Mutating a minibinder against a gp53-like domain-containing protein

The target was a gp53-like domain-containing protein from Enterobacteriaceae.

Target sequence: MCIFSNVGIGEAAKLGVAKNSDMQTSPGSVELLTTVAAVMSVLPTRAMSPTDYVRIPDKPGGLIIQWGTTPIIPKASWVDVTFPIPFPSSFLSLMAIFKEANSGCIEYRPYSGASLLTGCQIGEGGAAHYSGSNRAIYIAIGQ

Starting binder sequence: RERTYYAAVWLNLGGDPDDESGVIFIELTVTIDDDDDDEEEDARVILLAMFFTNLSIILYNRFS

This is the structural model for those sequences.
């Protein structure tokens, strides 16, 4: 025992220290001291690829943002888009744009049921000016 | 001079995921300089703007 116990180091000294497993499982109301390691364990710190996803926080239930580029979309036709990972529970939004201007009429077709979580179809509507050589880039959001 | 980009946005906030009426098609015409430009980079910037708009809507619905 030493004199420092009588000076008081505040309420924080009474708390446990968060472990990485606590960050994965604990609700936000749990009072634990954080560490650099625990905080970093739920941040998306890995290198990202041109087609990839991120989960924020990087734990179950985190918001997932996914992105990629389609194959060349033939005129008046559809291509399959498979998301980098399937969404665990819900699909919230898709945004897509043709990479080349003045080229094509973009179309979107969702899969149904559980397949909606895995991907979609992006297509072209048969625009007279379309030569069949464009690609779309997309961002999908879900959980 | 001008370029026109074609984009689509779908926002599924608890509606029927098979209902195509929830898709918004966007024609965006931008004015560009005569200098060398990056057509694909402009498409990525537009996509990013659409993303932040949609993300804001999603968050608003979660916290309102």
């Amino acid at each position: 025992m030493c004199i420092f116990s009588n000076v008081g180091i505040g309420e924080a000294a009474k708390l446990g220290v968060a472990k990485n497993s606590d960050m994965q499982t604990s609700p936000g109301s749990v009072e634990l001291l954080t560490t650099v390691a625990a905080v970093m364990s739920v941040l998306p710190t890995r290198a990202m690829s041109p087609t990839d996803y991120v989960r924020i926080p990087d734990k179950p239930g985190g918001l997932i943002i996914q992105w990629g580029t389609t194959p060349i979309i033939p005129k008046a036709s559809w291509v399959d888009v498979t998301f980098p990972i399937p969404f665990p529970s819900s699909f919230l939004s898709l945004m897509a744009i043709f990479k080349e201007a003045n080229s094509g009429c973009i179309e979107y077709r969702p899969y149904s049921g559980a397949s909606l979580l895995t991907g979609c179809q992006i297509g072209e509507g048969g625009a007279a000016h379309y030569s069949g050589s464009n690609r779309a880039i997309y961002i999908a959001i879900g959980q | 001079r001008e370029r026109t980009y074609y984009a689509a946005v779908w926002l599924n906030l608890g509606g029927d995921p098979d209902d195509e009426s929830g898709v918004i098609f966007i024609e965006l015409t931008v004015t560009i300089d005569d200098d060398d430009d990056d057509e694909e980079e402009d498409a990525r910037v537009i996509l990013l703007a659409m993303f932040f708009t949609n993300l804001s809507i999603i968050l608003y619905n979660r916290f309102s």

All structures and binding effects described here were computed predictions, not measurements.

The first mutant combined Tyr6Pro and Ala8Ser in the binder's first strand with Phe51Leu and Phe63Arg in its helix. Tyr6 and Ala8 had paired with the backbone of target Phe98 and Ala96, Phe51 had covered target Ile65, Met95, Ile139 and Ile141, and Phe63 had lacked a steady partner. Compared with the starting design, predicted binding was equivalent. Leu51 no longer reached Ile65, but both backbone pairings survived, which may explain the tolerance.

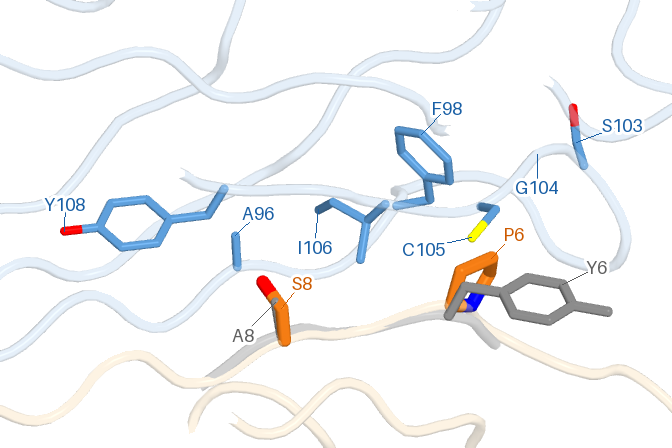
Tyr6Pro and Ala8Ser near target Ala96, Phe98 and Gly104, with old side chains gray, new ones orange and target residues blue. The close-ups each come from a single predicted structure, whose polar contacts are dashed; a bond that most other predictions lack is treated as absent in the text.

The starting sequence remained the working design, the base for further mutation. Glu27Arg reversed a second-strand charge that had no lasting target contact. Modeled binding resembled that of the working design. Arg27 found no partner either.

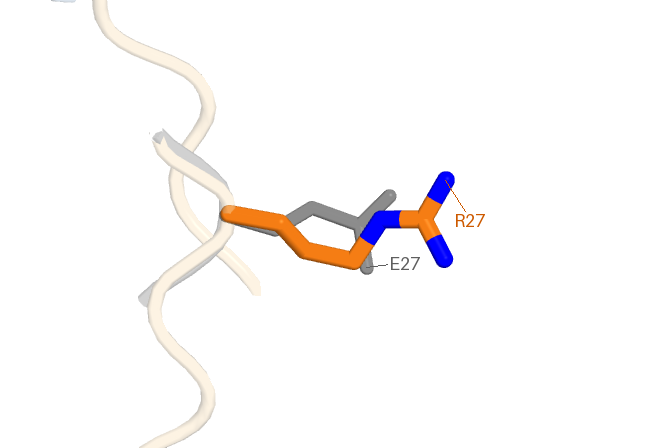
Glu27Arg, with no target residue near enough to draw.

Pro17Gly removed a binder loop ring that had rested on target Leu116. The mutant was predicted to bind about as strongly. Glycine gave up the contact, which apparently contributed little.

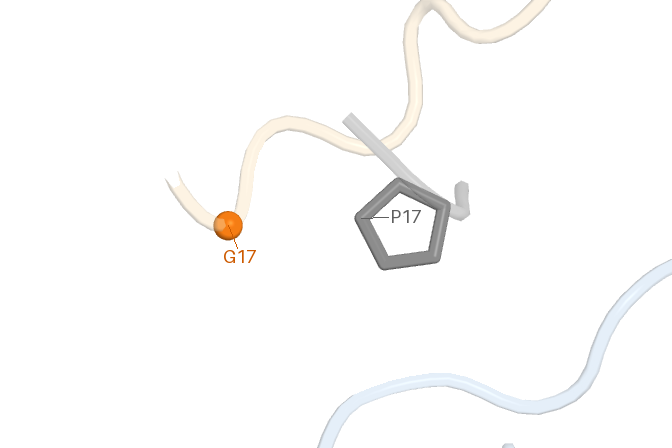
Pro17Gly, with the old binder laid onto the new pose.

Ala7Lys replaced a first-strand methyl group lying against target Ile97. Predicted binding moved sharply downward. No reliable bound arrangement emerged; a long, charged side chain probably could not fit beside this hydrophobic residue.

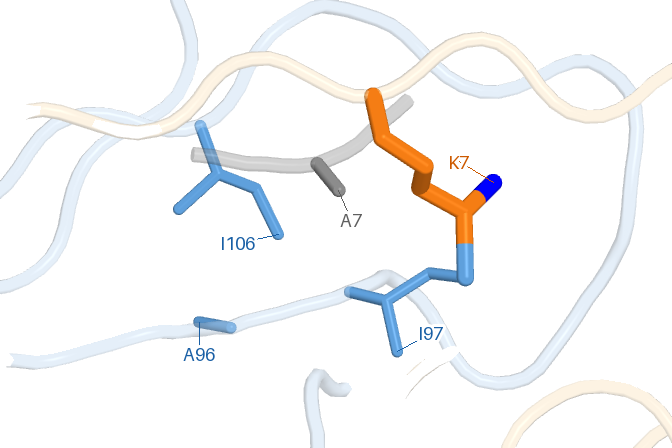
Ala7Lys near target Ala96, Ile97 and Ile106.

Arg62Leu changed a residue near the binder's helix end that had hydrogen-bonded to target Gln143. Engagement with the target was expected to remain steady. Leucine made no lasting contact, suggesting that the bond was dispensable.

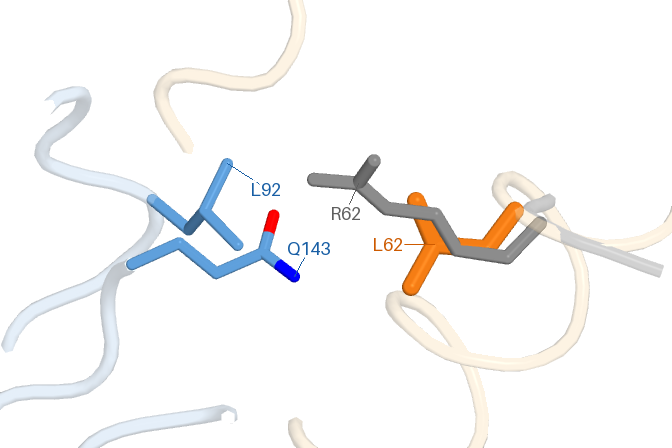
Arg62Leu near target Leu92 and Gln143.

Glu2Ile and Arg3Asn in the first strand came with Asn12His in the following loop and Ala43Gln in the helix. Glu2 had grazed target Asn102, Arg3 had touched target Ala101, Asn12 had bonded to the backbone of target Phe91 and Leu92, and Ala43 had met target Ile97 and Lys99. Set against the working design, computed binding was far worse. The binder could not be placed with confidence. Crowding by Gln43 was one possible cause, but no mutation could be singled out.

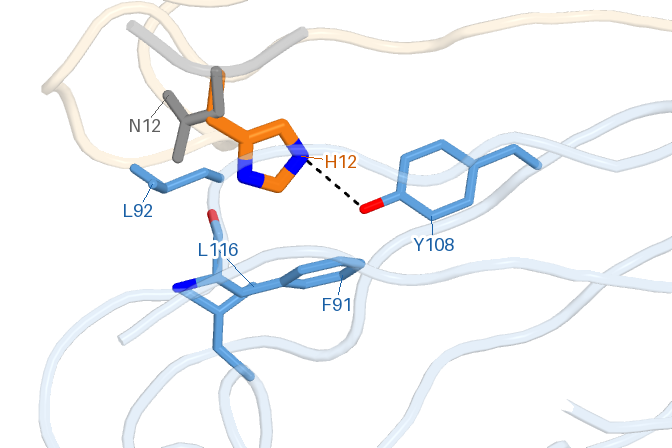
Asn12His near target Phe91, Leu92, Tyr108 and Leu116.

Asn54Ser shortened a helix residue that had hydrogen-bonded to target Ser93 and touched target Met95. Predicted binding resembled that of the working design. Serine kept the Met95 contact without the hydrogen bond, so that bond seemed inessential.

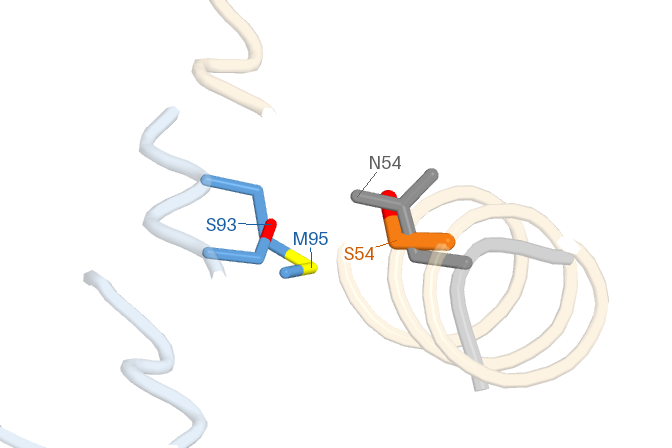
Asn54Ser near target Ser93 and Met95.

Ile58Leu reshaped a helix side chain resting on target Leu92 and Ile141. The mutant was expected to bind about as strongly. Leucine reached both partners, and its similar size and hydrophobicity probably sufficed.

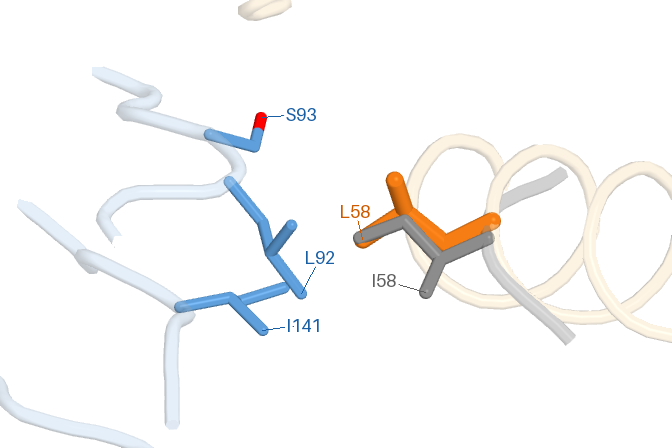
Ile58Leu near target Leu92, Ser93 and Ile141.

Leu55Lys altered a helix residue that had only brushed target Leu63. The predicted effect on binding was steeply downward. No dependable complex was obtained. So slight a contact did not explain the loss, though lysine may have brought a charge into nonpolar surroundings or disturbed the binder's fold.

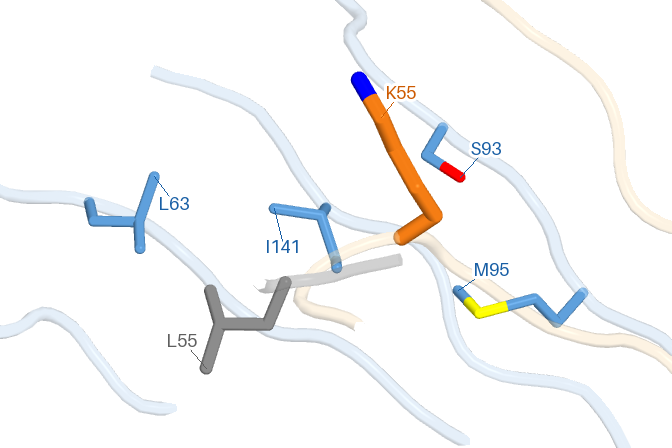
Leu55Lys laid onto the earlier pose, near target Leu63, Met95 and Ile141.

Phe25Lys replaced a second-strand ring that had lightly touched target Ile106 and Glu107. Engagement was predicted to intensify, and this mutant became the working design. Lys25 formed a salt bridge with Glu107 and a hydrogen bond to the Ile106 backbone. Its flexible, positively charged side chain probably suited this polar site better than a ring that could make neither bond.

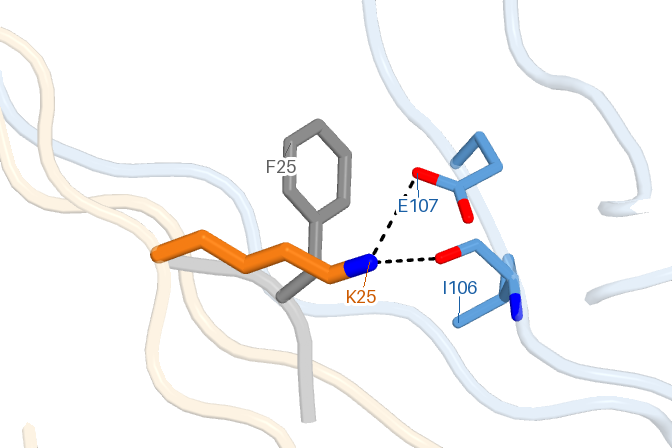
Phe25Lys near target Ile106 and Glu107, with the old binder laid onto the new pose.

The next mutant joined Arg3Leu and Leu11Phe in the first strand to Leu47Tyr and Leu55Ile in the helix. Leu47 had nestled among target Met95, Ile97, Ile137, Tyr138 and Ile139. Arg3 had met target Ala101, Leu11 had grazed target Leu92 and Ser93, and Leu55 had brushed target Leu63. In comparison with the working design, modeled binding was far worse. Tyr47 retained only Ile137, suggesting that its larger, polar-tipped ring fitted poorly, although the other mutations could also have been responsible.

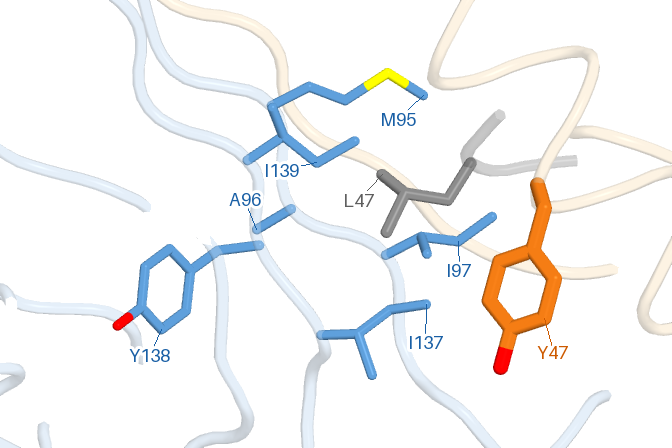
Leu47Tyr near target Met95, Ile97, Ile137 and Ile139.

Tyr5Phe, Val9Thr and Glu27Arg in the strands were combined with Glu39Asp in the helix. Tyr5 had lain against target Ile97, Glu100 and Ala101, and Val9 against target Met95. Glu27 and Glu39 had sat near the like charges of target Glu107 and Glu100, respectively. Predicted binding surpassed that of the working design, and all four mutations were carried forward.

Phe5 kept the same partners, while Thr9 hydrogen-bonded to the backbone of target Leu94 and, through its own backbone, to target Tyr108. Arg27 formed a salt bridge with Glu107, and the shorter Asp39 no longer held its charge close to Glu100. Relief of repulsion was a plausible reason, but the credit could not be divided, and Glu27Arg alone had made no clear difference to the starting design.

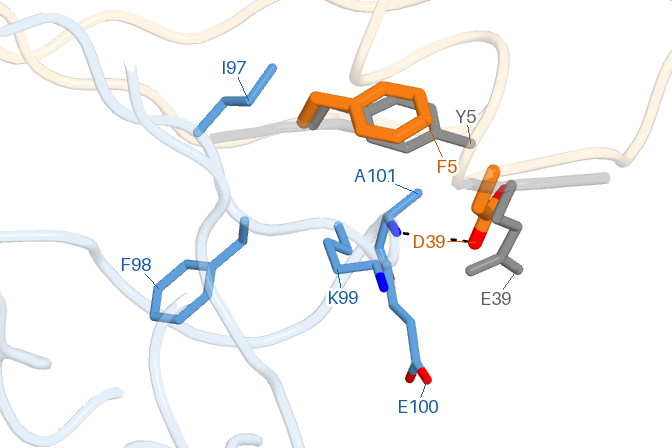
Tyr5Phe and Glu39Asp near target Ile97, Glu100 and Ala101.

Trp10Ile exchanged a first-strand ring that had spread over target Phe91, Leu92, Ser93 and Tyr108. The mutant was predicted to bind more strongly and became the working design. Ile10 kept the backbone bonds to target Ser93 and Leu94 and fitted against Leu94 and Tyr108. Binder Asn12 gained a hydrogen bond to the Phe91 backbone, and binder Pro17 reached target Leu117. A smaller, beta-branched residue, well suited to strands, may have let the adjoining loop settle closer.

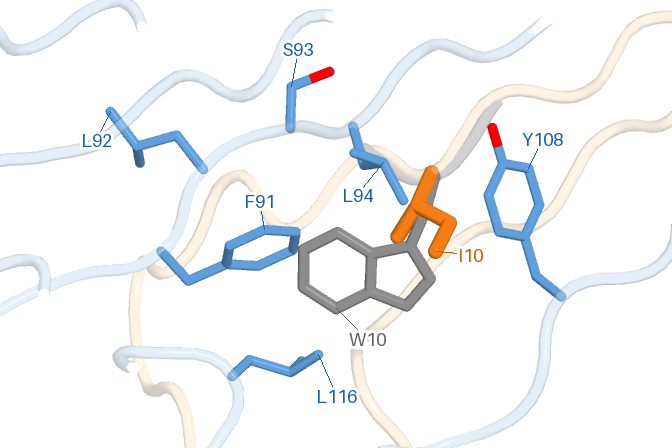
Trp10Ile near target Phe91, Leu94 and Tyr108.

Ala8Leu enlarged a first-strand residue that had paired with target Ala96 and both touched and hydrogen-bonded to target Tyr108. Computed binding moved in neither direction. Leu8 kept the pairing and reached target Ile106 but lost the bond to Tyr108, changes that may have offset each other. Alanine was retained.

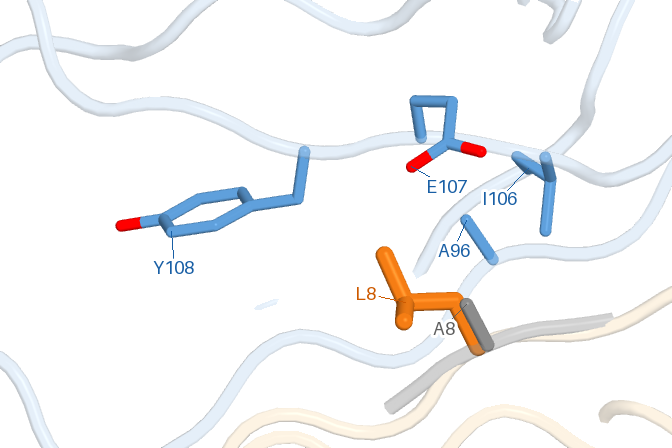
Ala8Leu near target Ala96, Ile106 and Tyr108.

Asp39Ile replaced a helix residue that had contacted target Glu100 and Ala101 and hydrogen-bonded to the latter's backbone. Engagement was predicted to fade. Ile39 touched only Glu100, and the loss of the polar link to Ala101 was the likely cost.

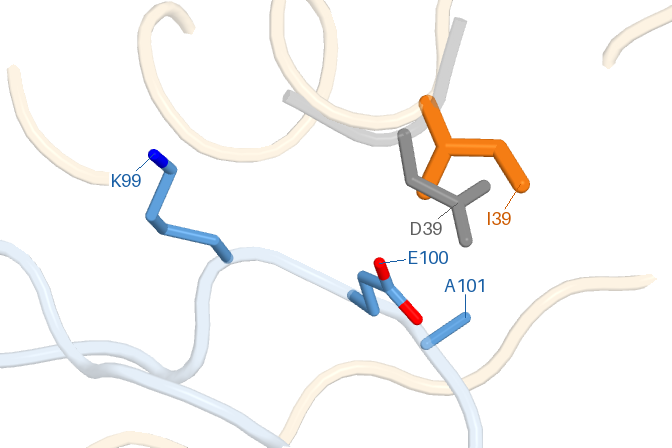
Asp39Ile near target Lys99, Glu100 and Ala101.

Phe5Leu, Ala8Val and Ile10Leu in the first strand accompanied Asn54Leu in the helix. Phe5 had covered target Ile97, Glu100 and Ala101, Ala8 and Ile10 had paired with target Ala96 and Leu94, and Asn54 had bonded to target Ser93. Weighed against the working design, predicted binding was far worse. No trustworthy placement of the binder resulted. Several changes along one strand may have upset its pairing, but their effects could not be separated.

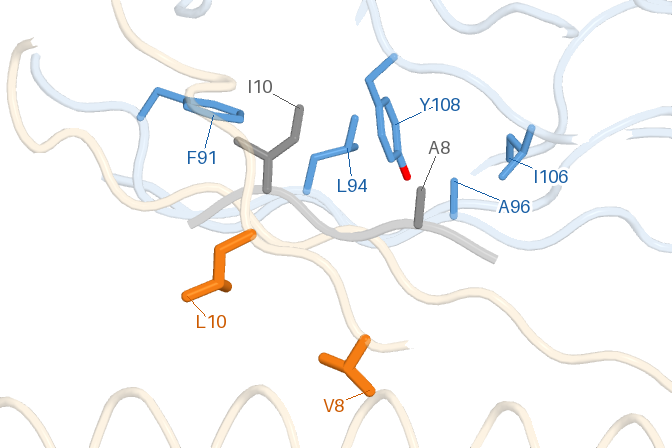
Ile10Leu and Ala8Val laid onto the earlier pose, near target Leu94, Ala96 and Tyr108.

Arg3Leu, now on its own, changed the first-strand residue that had leaned on target Ala101. Modeled binding trailed far behind that of the working design. Leu3 held no steady contact, and binder Asp39 also stopped resting against Ala101. These modest changes did not fully explain the loss, though arginine's charge may have helped near target Glu100. The result also cautioned against blaming Leu47Tyr alone for the earlier combination.

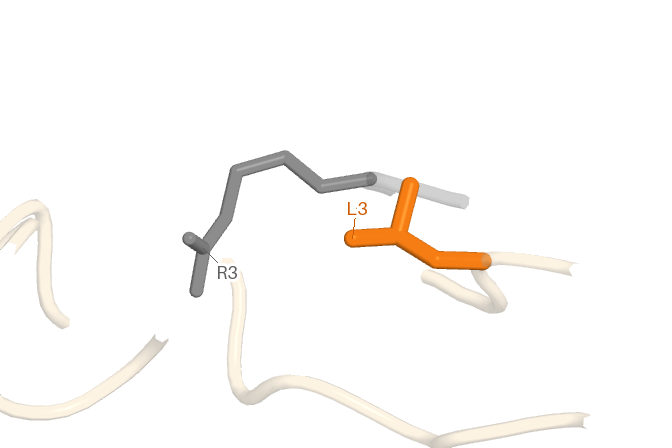
Arg3Leu, with the old binder laid onto the new pose.

Gly15Phe added a ring to a binder loop residue whose backbone had bonded to that of target Phe91. The mutant was expected to bind less strongly. That bond disappeared, as did the contact between binder Pro17 and target Leu117. Glycine probably permitted a loop shape that phenylalanine disfavored.

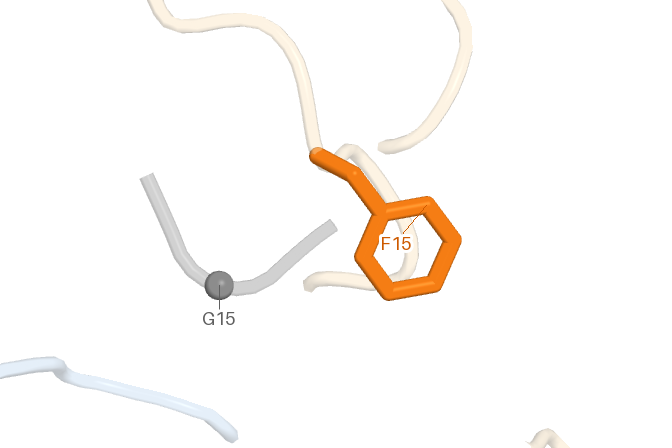
Gly15Phe, with the old binder laid onto the new pose.

Ala7Asp placed an acid at the first-strand position that had faced target Ile97. Predicted binding shifted far downward. Asp7 only skimmed target Ala96 and Ile106, and hydrogen bonds from binder Tyr6 to target Phe98 and from binder Thr4 to target Asn102 were lost. Since lysine had also fared badly, the site seemed to need a small, uncharged residue.

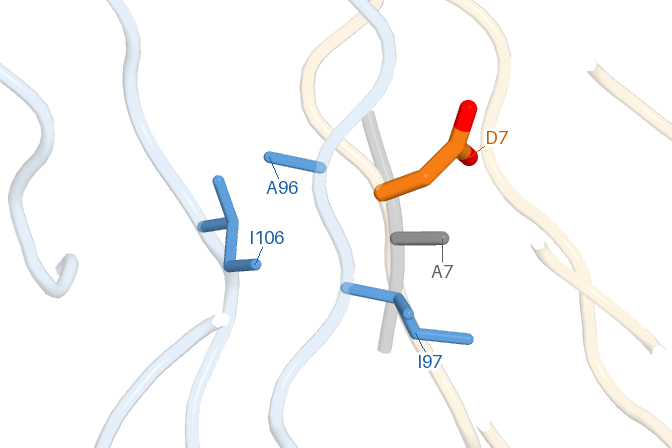
Ala7Asp near target Ala96, Ile97 and Ile106.

The best design overall carried Tyr5Phe, Val9Thr, Trp10Ile, Phe25Lys, Glu27Arg and Glu39Asp. It was predicted to bind far better than the starting design, with a confidently modeled interface.

Final binder sequence: RERTFYAATILNLGGDPDDESGVIKIRLTVTIDDDDDDDEEDARVILLAMFFTNLSIILYNRFS

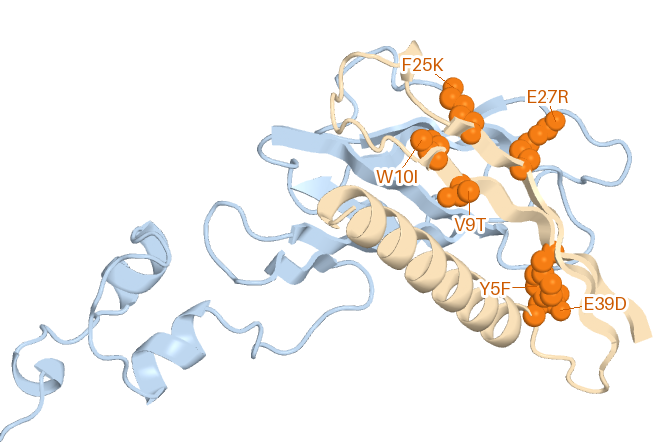
The final complex, with the target pale blue, the binder pale orange and side chains that differ from the start as orange spheres.

The predictions favored a binder whose first strand paired with the target backbone, binder positions 4, 6, 8 and 10 meeting target Asn102, Phe98, Ala96 and Leu94. Along that strand they favored arginine at 3, alanine at 7 and isoleucine over tryptophan at 10, and accepted either aromatic residue tried at 5. Binder Asn12 and Gly15 extended the hydrogen bonding to target Leu92 and Phe91. On the helix, nonpolar Ala43, Ile46, Leu47, Met50, Phe51 and Ile58 covered the target's hydrophobic surface around Met95, Ile97, Ile139 and Ile141.

At the margins, the predictions favored a short polar residue at binder position 39 and positive charge at 25, and perhaps 27, near target Glu107, although neither salt bridge persisted in the final model. They tolerated the substitutions tried singly at binder positions 8, 17, 54, 58 and 62. They disfavored charge at 7, lysine at 55, a bulky ring at 15, and hydrophobic replacements for Arg3 or Asp39.